# Minibinder substitutions against a bacterial polyketide cyclase

Target, a bacterial polyketide cyclase: MKQQRIEIAEEFDAPVHQVFRFFSEHENLKSIFSPAKIRRISDGEPARNGVGSAREMRVPGAPPFVETVTAYQENELIEYRITRGSPLRDHLGVMRFVPIDERRTYFHYVITFEGKVPFVAPVVRHVLEGSIRRGLGKVATRRLWG

Starting minibinder: MPEPLTDSDMAWLRFMASIADPSRALERDMERIIRYAERMAREAEDPEDRAAFRYRAGQSRALLEALEARREALEQ

Modelled complex:
């Protein structure tokens, strides 16, 4: 089945270390995946939020699933996959962070996946992309970085 | 052959539909899911699969109707 791709590029008015710290903390992601409830279920090594750390994603009316960090480079990169539970196949999420200057960050977020059944994945893409864009707008407007 | 949607898959689709920004593009994609399920309800070799697809087509049609109602309410 055809791979779906969400690609978001944003400039945030915050230093790269603040933006990265915000997105590296698993439970902060509820701000972009509302109304999901997110709970850390394991720590990474050596970084608590690094490779091997995982979050349970629970949304009303749907079965929970688990996302696990698979690559982590402080202030540069977070990569994660769904490792348990999902109507999707081959899911991959990649957040990249680049300082524009001391006060601004370029954020590039790519999510790819396939569906298990024809035509389901495009529906998921429409909804997920909309939710993430709305959530990123709120994070930036409310300056949740700190 | 393609896997039938499970109860878990439908719960996920119901959730996604409930949070979606309404759009005609989203509705067209839902219509494709429904048409596929209706075709498989007629054509799948296994009678149990045919019944499952029929059931899922009905559920998916209810979701599409809810999406359409939300869009129309916002456009009033």
């Amino acid at each position: 089945m055809k791979q779906q791709r969400i690609e978001i590029a944003e400039e945030f008015d915050a230093p790269v270390h603040q933006v990265f710290r915000f997105f590296s903390e698993h439970e902060n992601l509820k701000s972009i995946f509302s109304p999901a409830k997110i709970r850390r279920i394991s720590d990474g090594e050596p970084a608590r939020n690094g490779v091997g750390s995982a979050r349970e994603m629970r949304v009303p009316g749907a079965p929970p699933f688990v996302e696990t960090v698979t690559a982590y480079q402080e202030n540069e990169l977070i990569e994660y996959r769904i490792t348990r539970g999902s109507p999707l196949r081959d899911h991959l999420g990649v957040m990249r962070f680049v300082p524009i200057d001391e006060r601004r960050t370029y954020f590039h977020y790519v999510i790819t996946f396939e569906g298990k059944v024809p035509f389901v994945a495009p529906v998921v893409r429409h909804v997920l992309e909309g939710s993430i864009r709305r959530g990123l707008g709120k994070v930036a407007t409310r300056r949740l970085w700190g | 052959m393609p896997e039938p949607l499970t109860d878990s898959d439908m719960a996920w689709l119901r959730f996604m539909a409930s949070i979606a920004d309404p759009s005609r593009a989203l509705e067209r994609d839902m219509e494709r899911i429904i048409r596929y399920a209706e075709r498989m309800a007629r054509e799948a070799e296994d009678p149990e699969d045919r019944a499952a697809f029929r059931y899922r087509a009905g559920q998916s049609r209810a979701l599409l109707e809810a999406l359409e109602a939300r869009r129309e309410a916002l456009e009033q």

All structures and outcomes here were computed by prediction rather than measured, and real binding may differ.

## The helical binding face

The first candidate carried D9I in binder helix 1, where Asp9 had no assignable contacts because the starting design could not be placed reliably. The predicted consequence was strengthened binding, and this candidate became the parent for further substitutions. Ile9 lay against target Val117, a nonpolar contact that may have helped settle the helix.

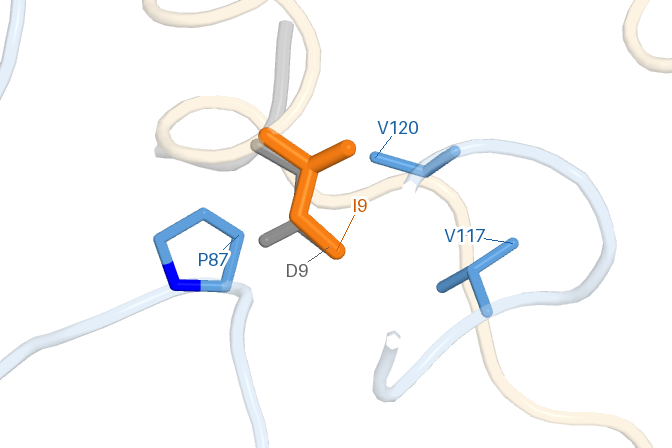
D9I beside target Pro87, Val117 and Val120, with the old side chain gray, the new one orange and target residues blue. Here and below, any dashes link polar atoms that lie close in one sampled model; the text goes by what most predictions agree on, which may be fewer bonds.

A20E/I33V changed the binder's loop residue Ala20, which touched target Val127, and its helix 2 residue Ile33, which touched target Phe119 and Val120. Relative to the parent, the pair seemed to disfavor complex formation in the model. No dependable pose emerged. A charge beside valine or a shorter side chain at position 33 could each have been responsible.

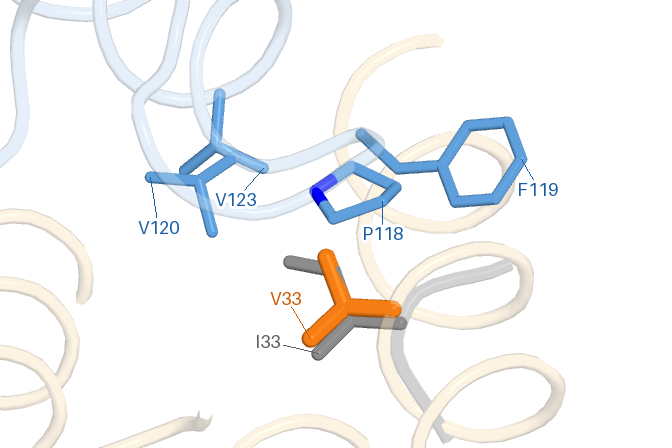
I33V near target Phe119, Val120 and Val123.

L13E/F15M replaced two helix 1 residues: Leu13, against target Val123, and Phe15, against target Pro35, Val59 and Pro60. The prediction placed it far below the parent, with its position on the target unresolved. Charging a nonpolar contact and removing an aromatic ring were both plausible costs.

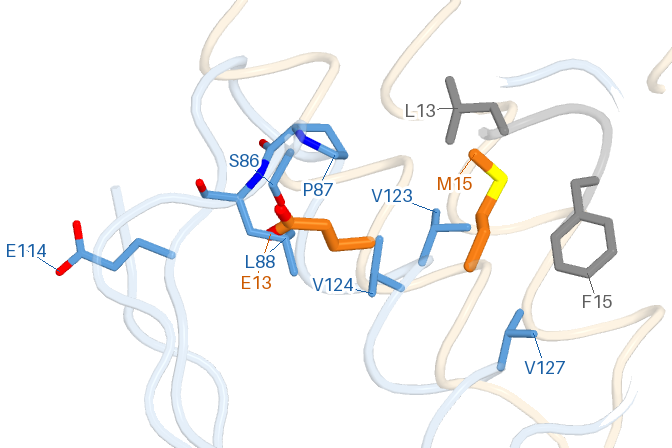
L13E/F15M overlaid on the parent's pose, near target Pro87, Val123 and Val124.

W12F/I33L altered binder Trp12, which met target Ala62, Phe65 and Pro87, and binder Ile33, beside target Phe119 and Val120. With both in the sequence, affinity was expected to be about unchanged, and the parent was kept. Phe12 touched target Pro87 and Val124, while Leu33 kept its predecessor's partners. Binder Met16 gained target Leu128 as binder Ile9 lost target Val117, so gains and losses may have balanced.

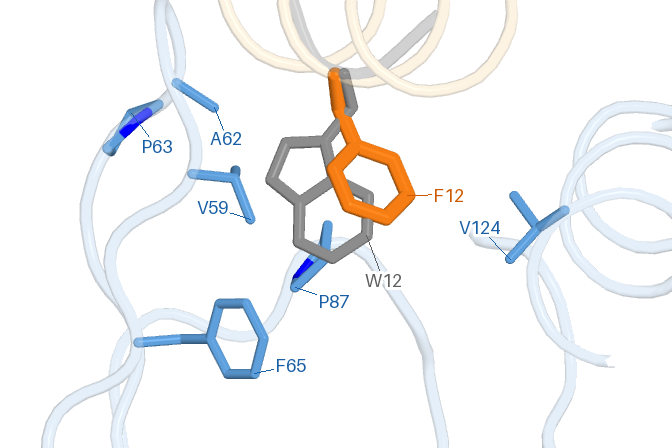
W12F among target Ala62, Phe65, Pro87 and Val124.

L13K/A20G changed binder Leu13 and Ala20, the neighbors of target Val123 and Val127 respectively. In the model, it appeared to leave the design far worse at binding, with no trustworthy placement. Both candidates with a charge at position 13 fared badly, suggesting a nonpolar preference, although neither isolated it. Glycine may also have loosened the loop.

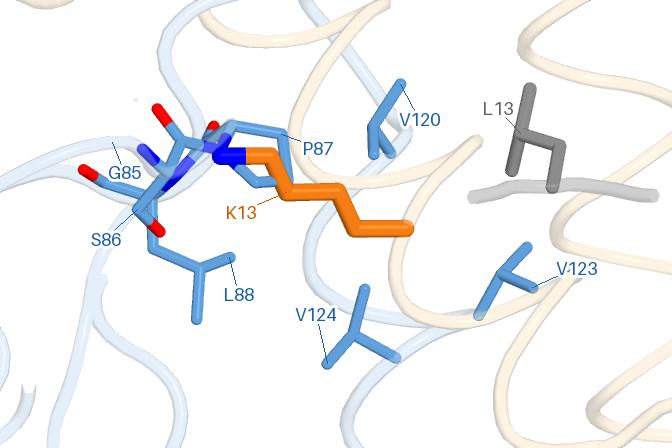
L13K overlaid on the parent's pose, near target Pro87, Val120 and Val123.

L26R/D29L lay in binder helix 2. Leu26 had contacted target Val123 and His126, while Asp29 had touched target Pro122 and hydrogen-bonded to His126. The computed consequence was greatly weakened binding, and the complex became uncertain. Either the new charge at a nonpolar contact or the loss of the hydrogen-bonding side chain could explain this.

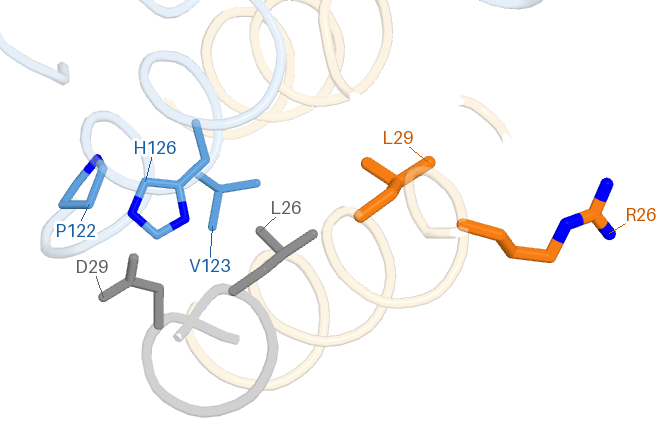
L26R/D29L overlaid on the parent's pose, with target Pro122, Val123 and His126.

## Helix 1 and the adjoining loop

W12N put a small polar side chain where binder Trp12 had met target Ala62, Phe65 and Pro87. Compared with the parent, it was predicted to strongly disfavor complex formation. The binder could not be positioned with confidence, probably because asparagine cannot cover this hydrophobic patch as an aromatic ring does.

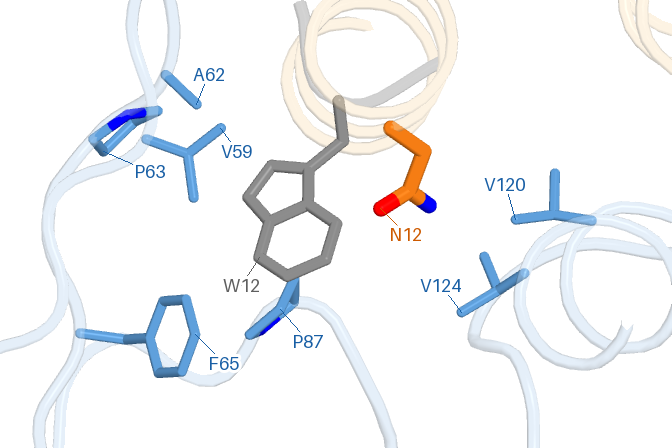
W12N among target Ala62, Phe65 and Pro87.

W12F/A17M replaced the same tryptophan along with binder Ala17, which had no consistent target contact. The model placed it above the parent, and both substitutions were carried forward. Phe12 again met target Pro87 and Val124, while Met17 only grazed target Val123. Elsewhere, binder Met16 reached target Leu128 and binder Glu3 formed a backbone hydrogen bond with target Lys116, though binder Asp29 lost its bond to target His126. Neither substitution was tested alone, so the gain belonged to the pair.

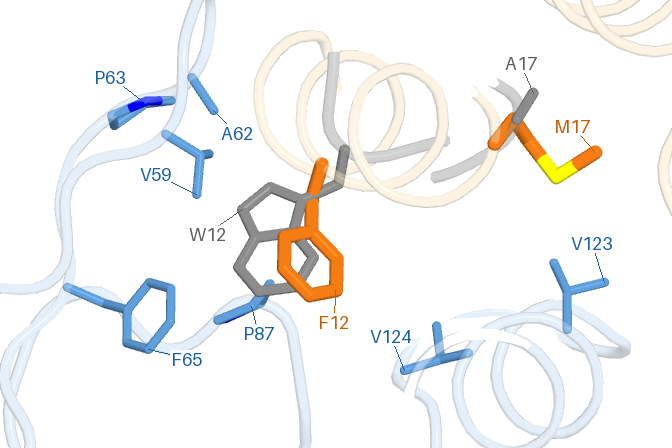
W12F/A17M with target Phe65, Pro87, Val123 and Val124.

I9D/D21E restored aspartate where binder Ile9 touched target Lys116 and Val117, and lengthened binder Asp21, which formed a salt bridge with target Arg134. Once both were present, predicted affinity was higher, making this the parent. Asp9 rested against target Pro87, and binder Phe12 gained target Phe65 and Ile82. Glu21 kept the salt bridge and also lay along Arg134, perhaps through its extra reach. The individual effects were unresolved, but isoleucine at position 9 was evidently dispensable here.

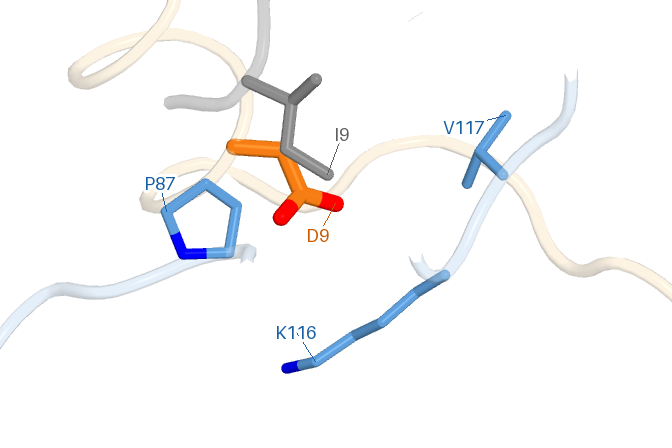
I9D beside target Pro87, Lys116 and Val117.

M16L/I19W changed binder Met16, against target Val124, Val127 and Leu128, and binder Ile19, which touched target Phe33 and Val127 and made a backbone hydrogen bond to Ser131. The modelled design appeared far worse at binding. Leu16 no longer reached target Leu128. Trp19 spread over target Phe33, Pro35, Leu128 and Ser131, and binder Phe12 lost target Phe65. Leucine's shorter reach or tryptophan's bulk may have shifted the helix.

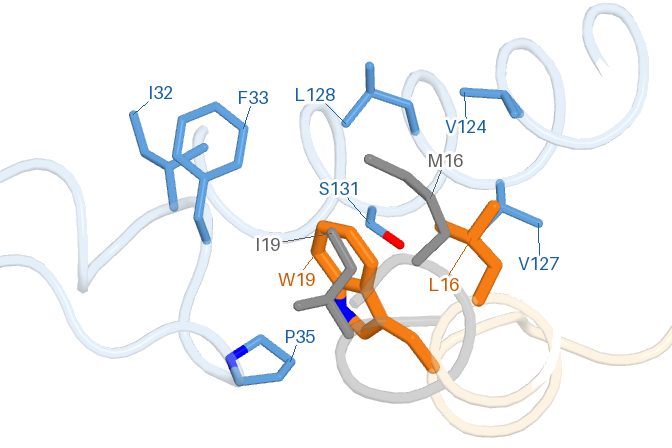
M16L/I19W with target Phe33, Pro35, Val124, Val127 and Leu128.

## Helix 2

L26F enlarged binder Leu26, which now touched target His126 and Val127. The expected consequence was much weaker binding. Of those partners, Phe26 kept only Val127, and binder Phe15 lost target Arg58. The rigid ring probably fitted this site less well than leucine.

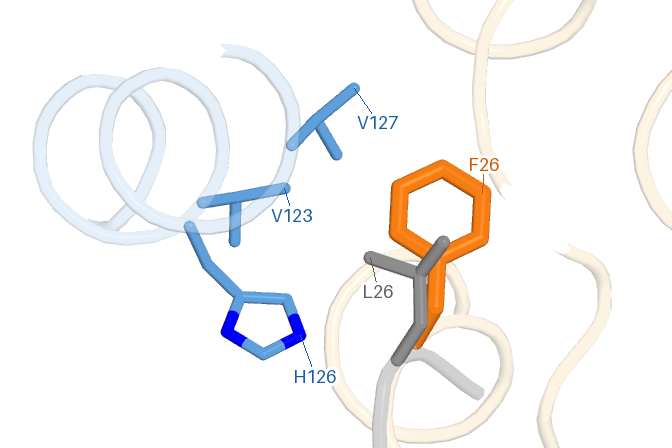
L26F near target Val123, His126 and Val127.

I33L alone reshaped binder Ile33, which contacted target Phe119, Val120 and Val123. Relative to the parent, it seemed to strongly favor the modelled complex, and it was adopted. Leu33 kept target Phe119 and Val120, binder Leu13 gained target Val120, and binder Pro2 reached target Met1 and Val117. Moving the side-chain branch away from the backbone may have let the helices seat better. The earlier W12F/I33L candidate showed no gain, so the benefit likely depended on the surrounding sequence.

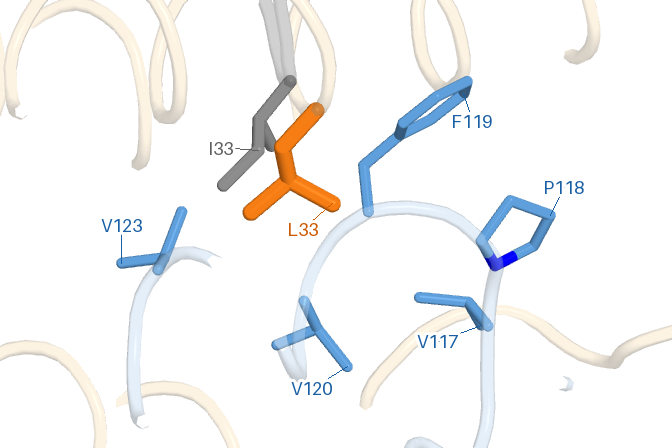
I33L beside target Phe119, Val120 and Val123.

## The loop and its flanking helices

A20F placed a large ring where binder Ala20 touched target Val127. The prediction put it far below the parent and yielded no reliable pose. There was probably too little room at this point in the loop.

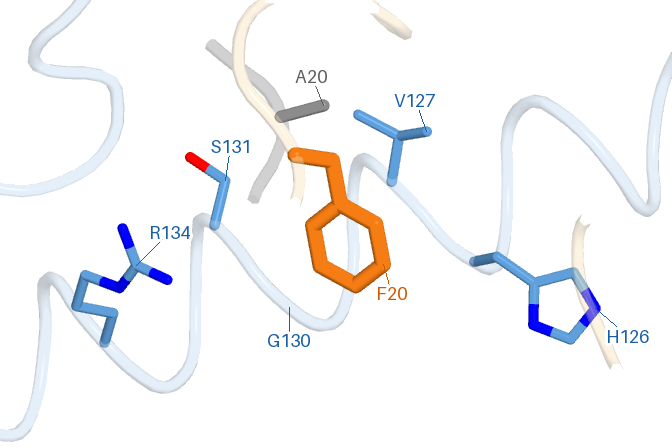
A20F near target His126, Val127, Gly130 and Ser131.

A20H put a polar ring at the same contact with target Val127. With histidine in the sequence, computed affinity was much lower. His20 still touched Val127 and added a hydrogen bond to the backbone of target His126, but binder Phe12 lost target Ile82 and Ser86. Accommodating the ring apparently disturbed packing elsewhere, at a cost the new bond did not repay.

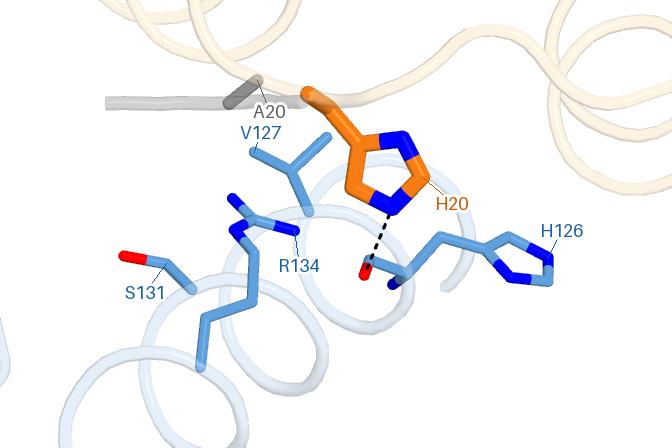
A20H near target His126, Val127 and Ser131.

R32S shortened Arg32 in binder helix 2, which leaned on target Phe119. In the model, it left the design no better or worse at binding, and the parent was retained. Ser32 still touched Phe119, suggesting that arginine's length and charge added little.

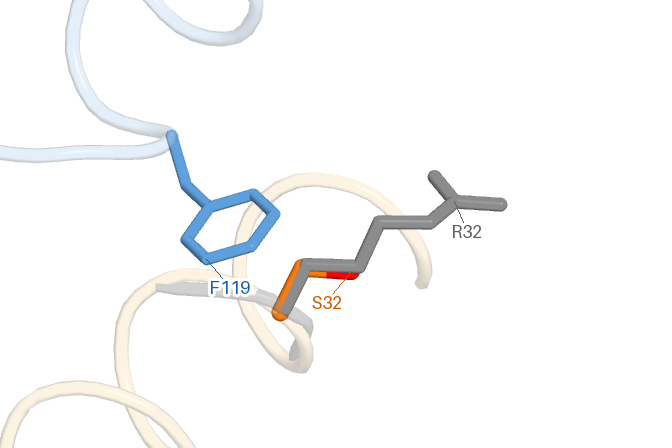
R32S beside target Phe119.

F15Y added a hydroxyl to binder Phe15, which sat among target Ala36, Met57, Arg58, Val59 and Phe65. The predicted consequence was sharply weakened binding. Tyr15 hydrogen-bonded to the backbone of target Phe33 and lay against Pro35, Val59 and Pro60, while binder Phe12 lost target Ile82 and Ser86. The hydroxyl likely drew the ring out of its largely nonpolar seat.

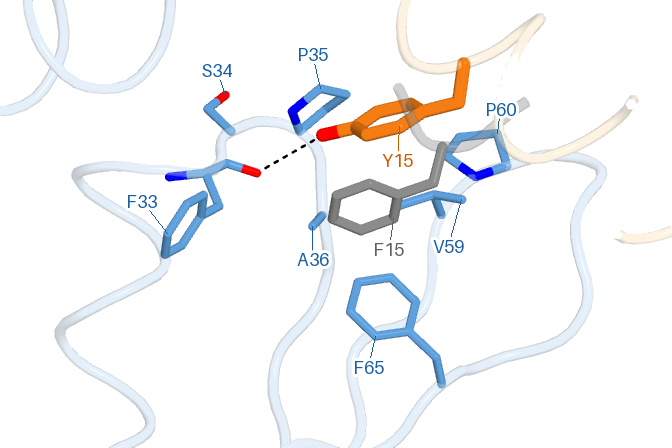
F15Y among target Phe33, Pro35, Val59 and Phe65.

## The whole interface

The best design carried W12F/A17M/D21E/I33L, with aspartate at position 9 as at the start. It was predicted to bind far better than the starting design, through a confidently modelled interface.

Its sequence: MPEPLTDSDMAFLRFMMSIAEPSRALERDMERLIRYAERMAREAEDPEDRAAFRYRAGQSRALLEALEARREALEQ

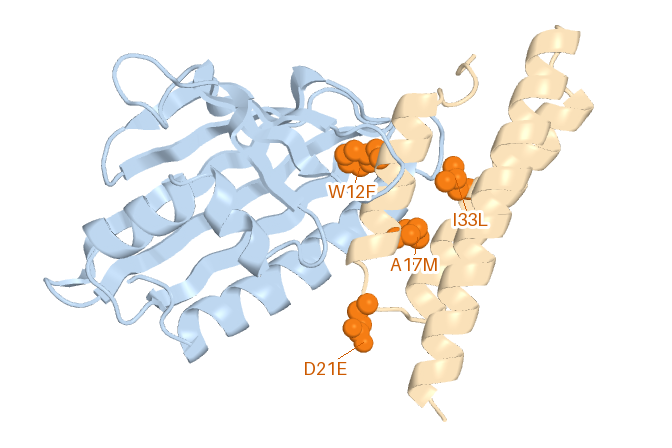
The final complex, with the target pale blue, the binder pale orange and the side chains of W12F/A17M/D21E/I33L as orange spheres.

The predictions favored a closely fitted hydrophobic face. On binder helix 1, this meant phenylalanine at 12 against target Phe65, Ile82 and Pro87, and phenylalanine at 15 against target Met57 and Val59. Binder Met16 and Ile19 supplied nonpolar contacts around target Val127, where position 20 did best as alanine. On helix 2, leucine was preferred at 26, against target His126 and Val127, and at 33, against target Phe119 and Val120.

Binder Leu13 and the acidic Asp9, Glu21 and Asp29 also belonged to the favored design, with Asp9 paired to target Lys116 and Asp29 to target His126, though their individual value was less certain. Position 32 tolerated serine. The predictions argued against charged or polar groups on the hydrophobic face and bulky rings at binder positions 20, 26 and possibly 19, even where a substitution added a hydrogen bond.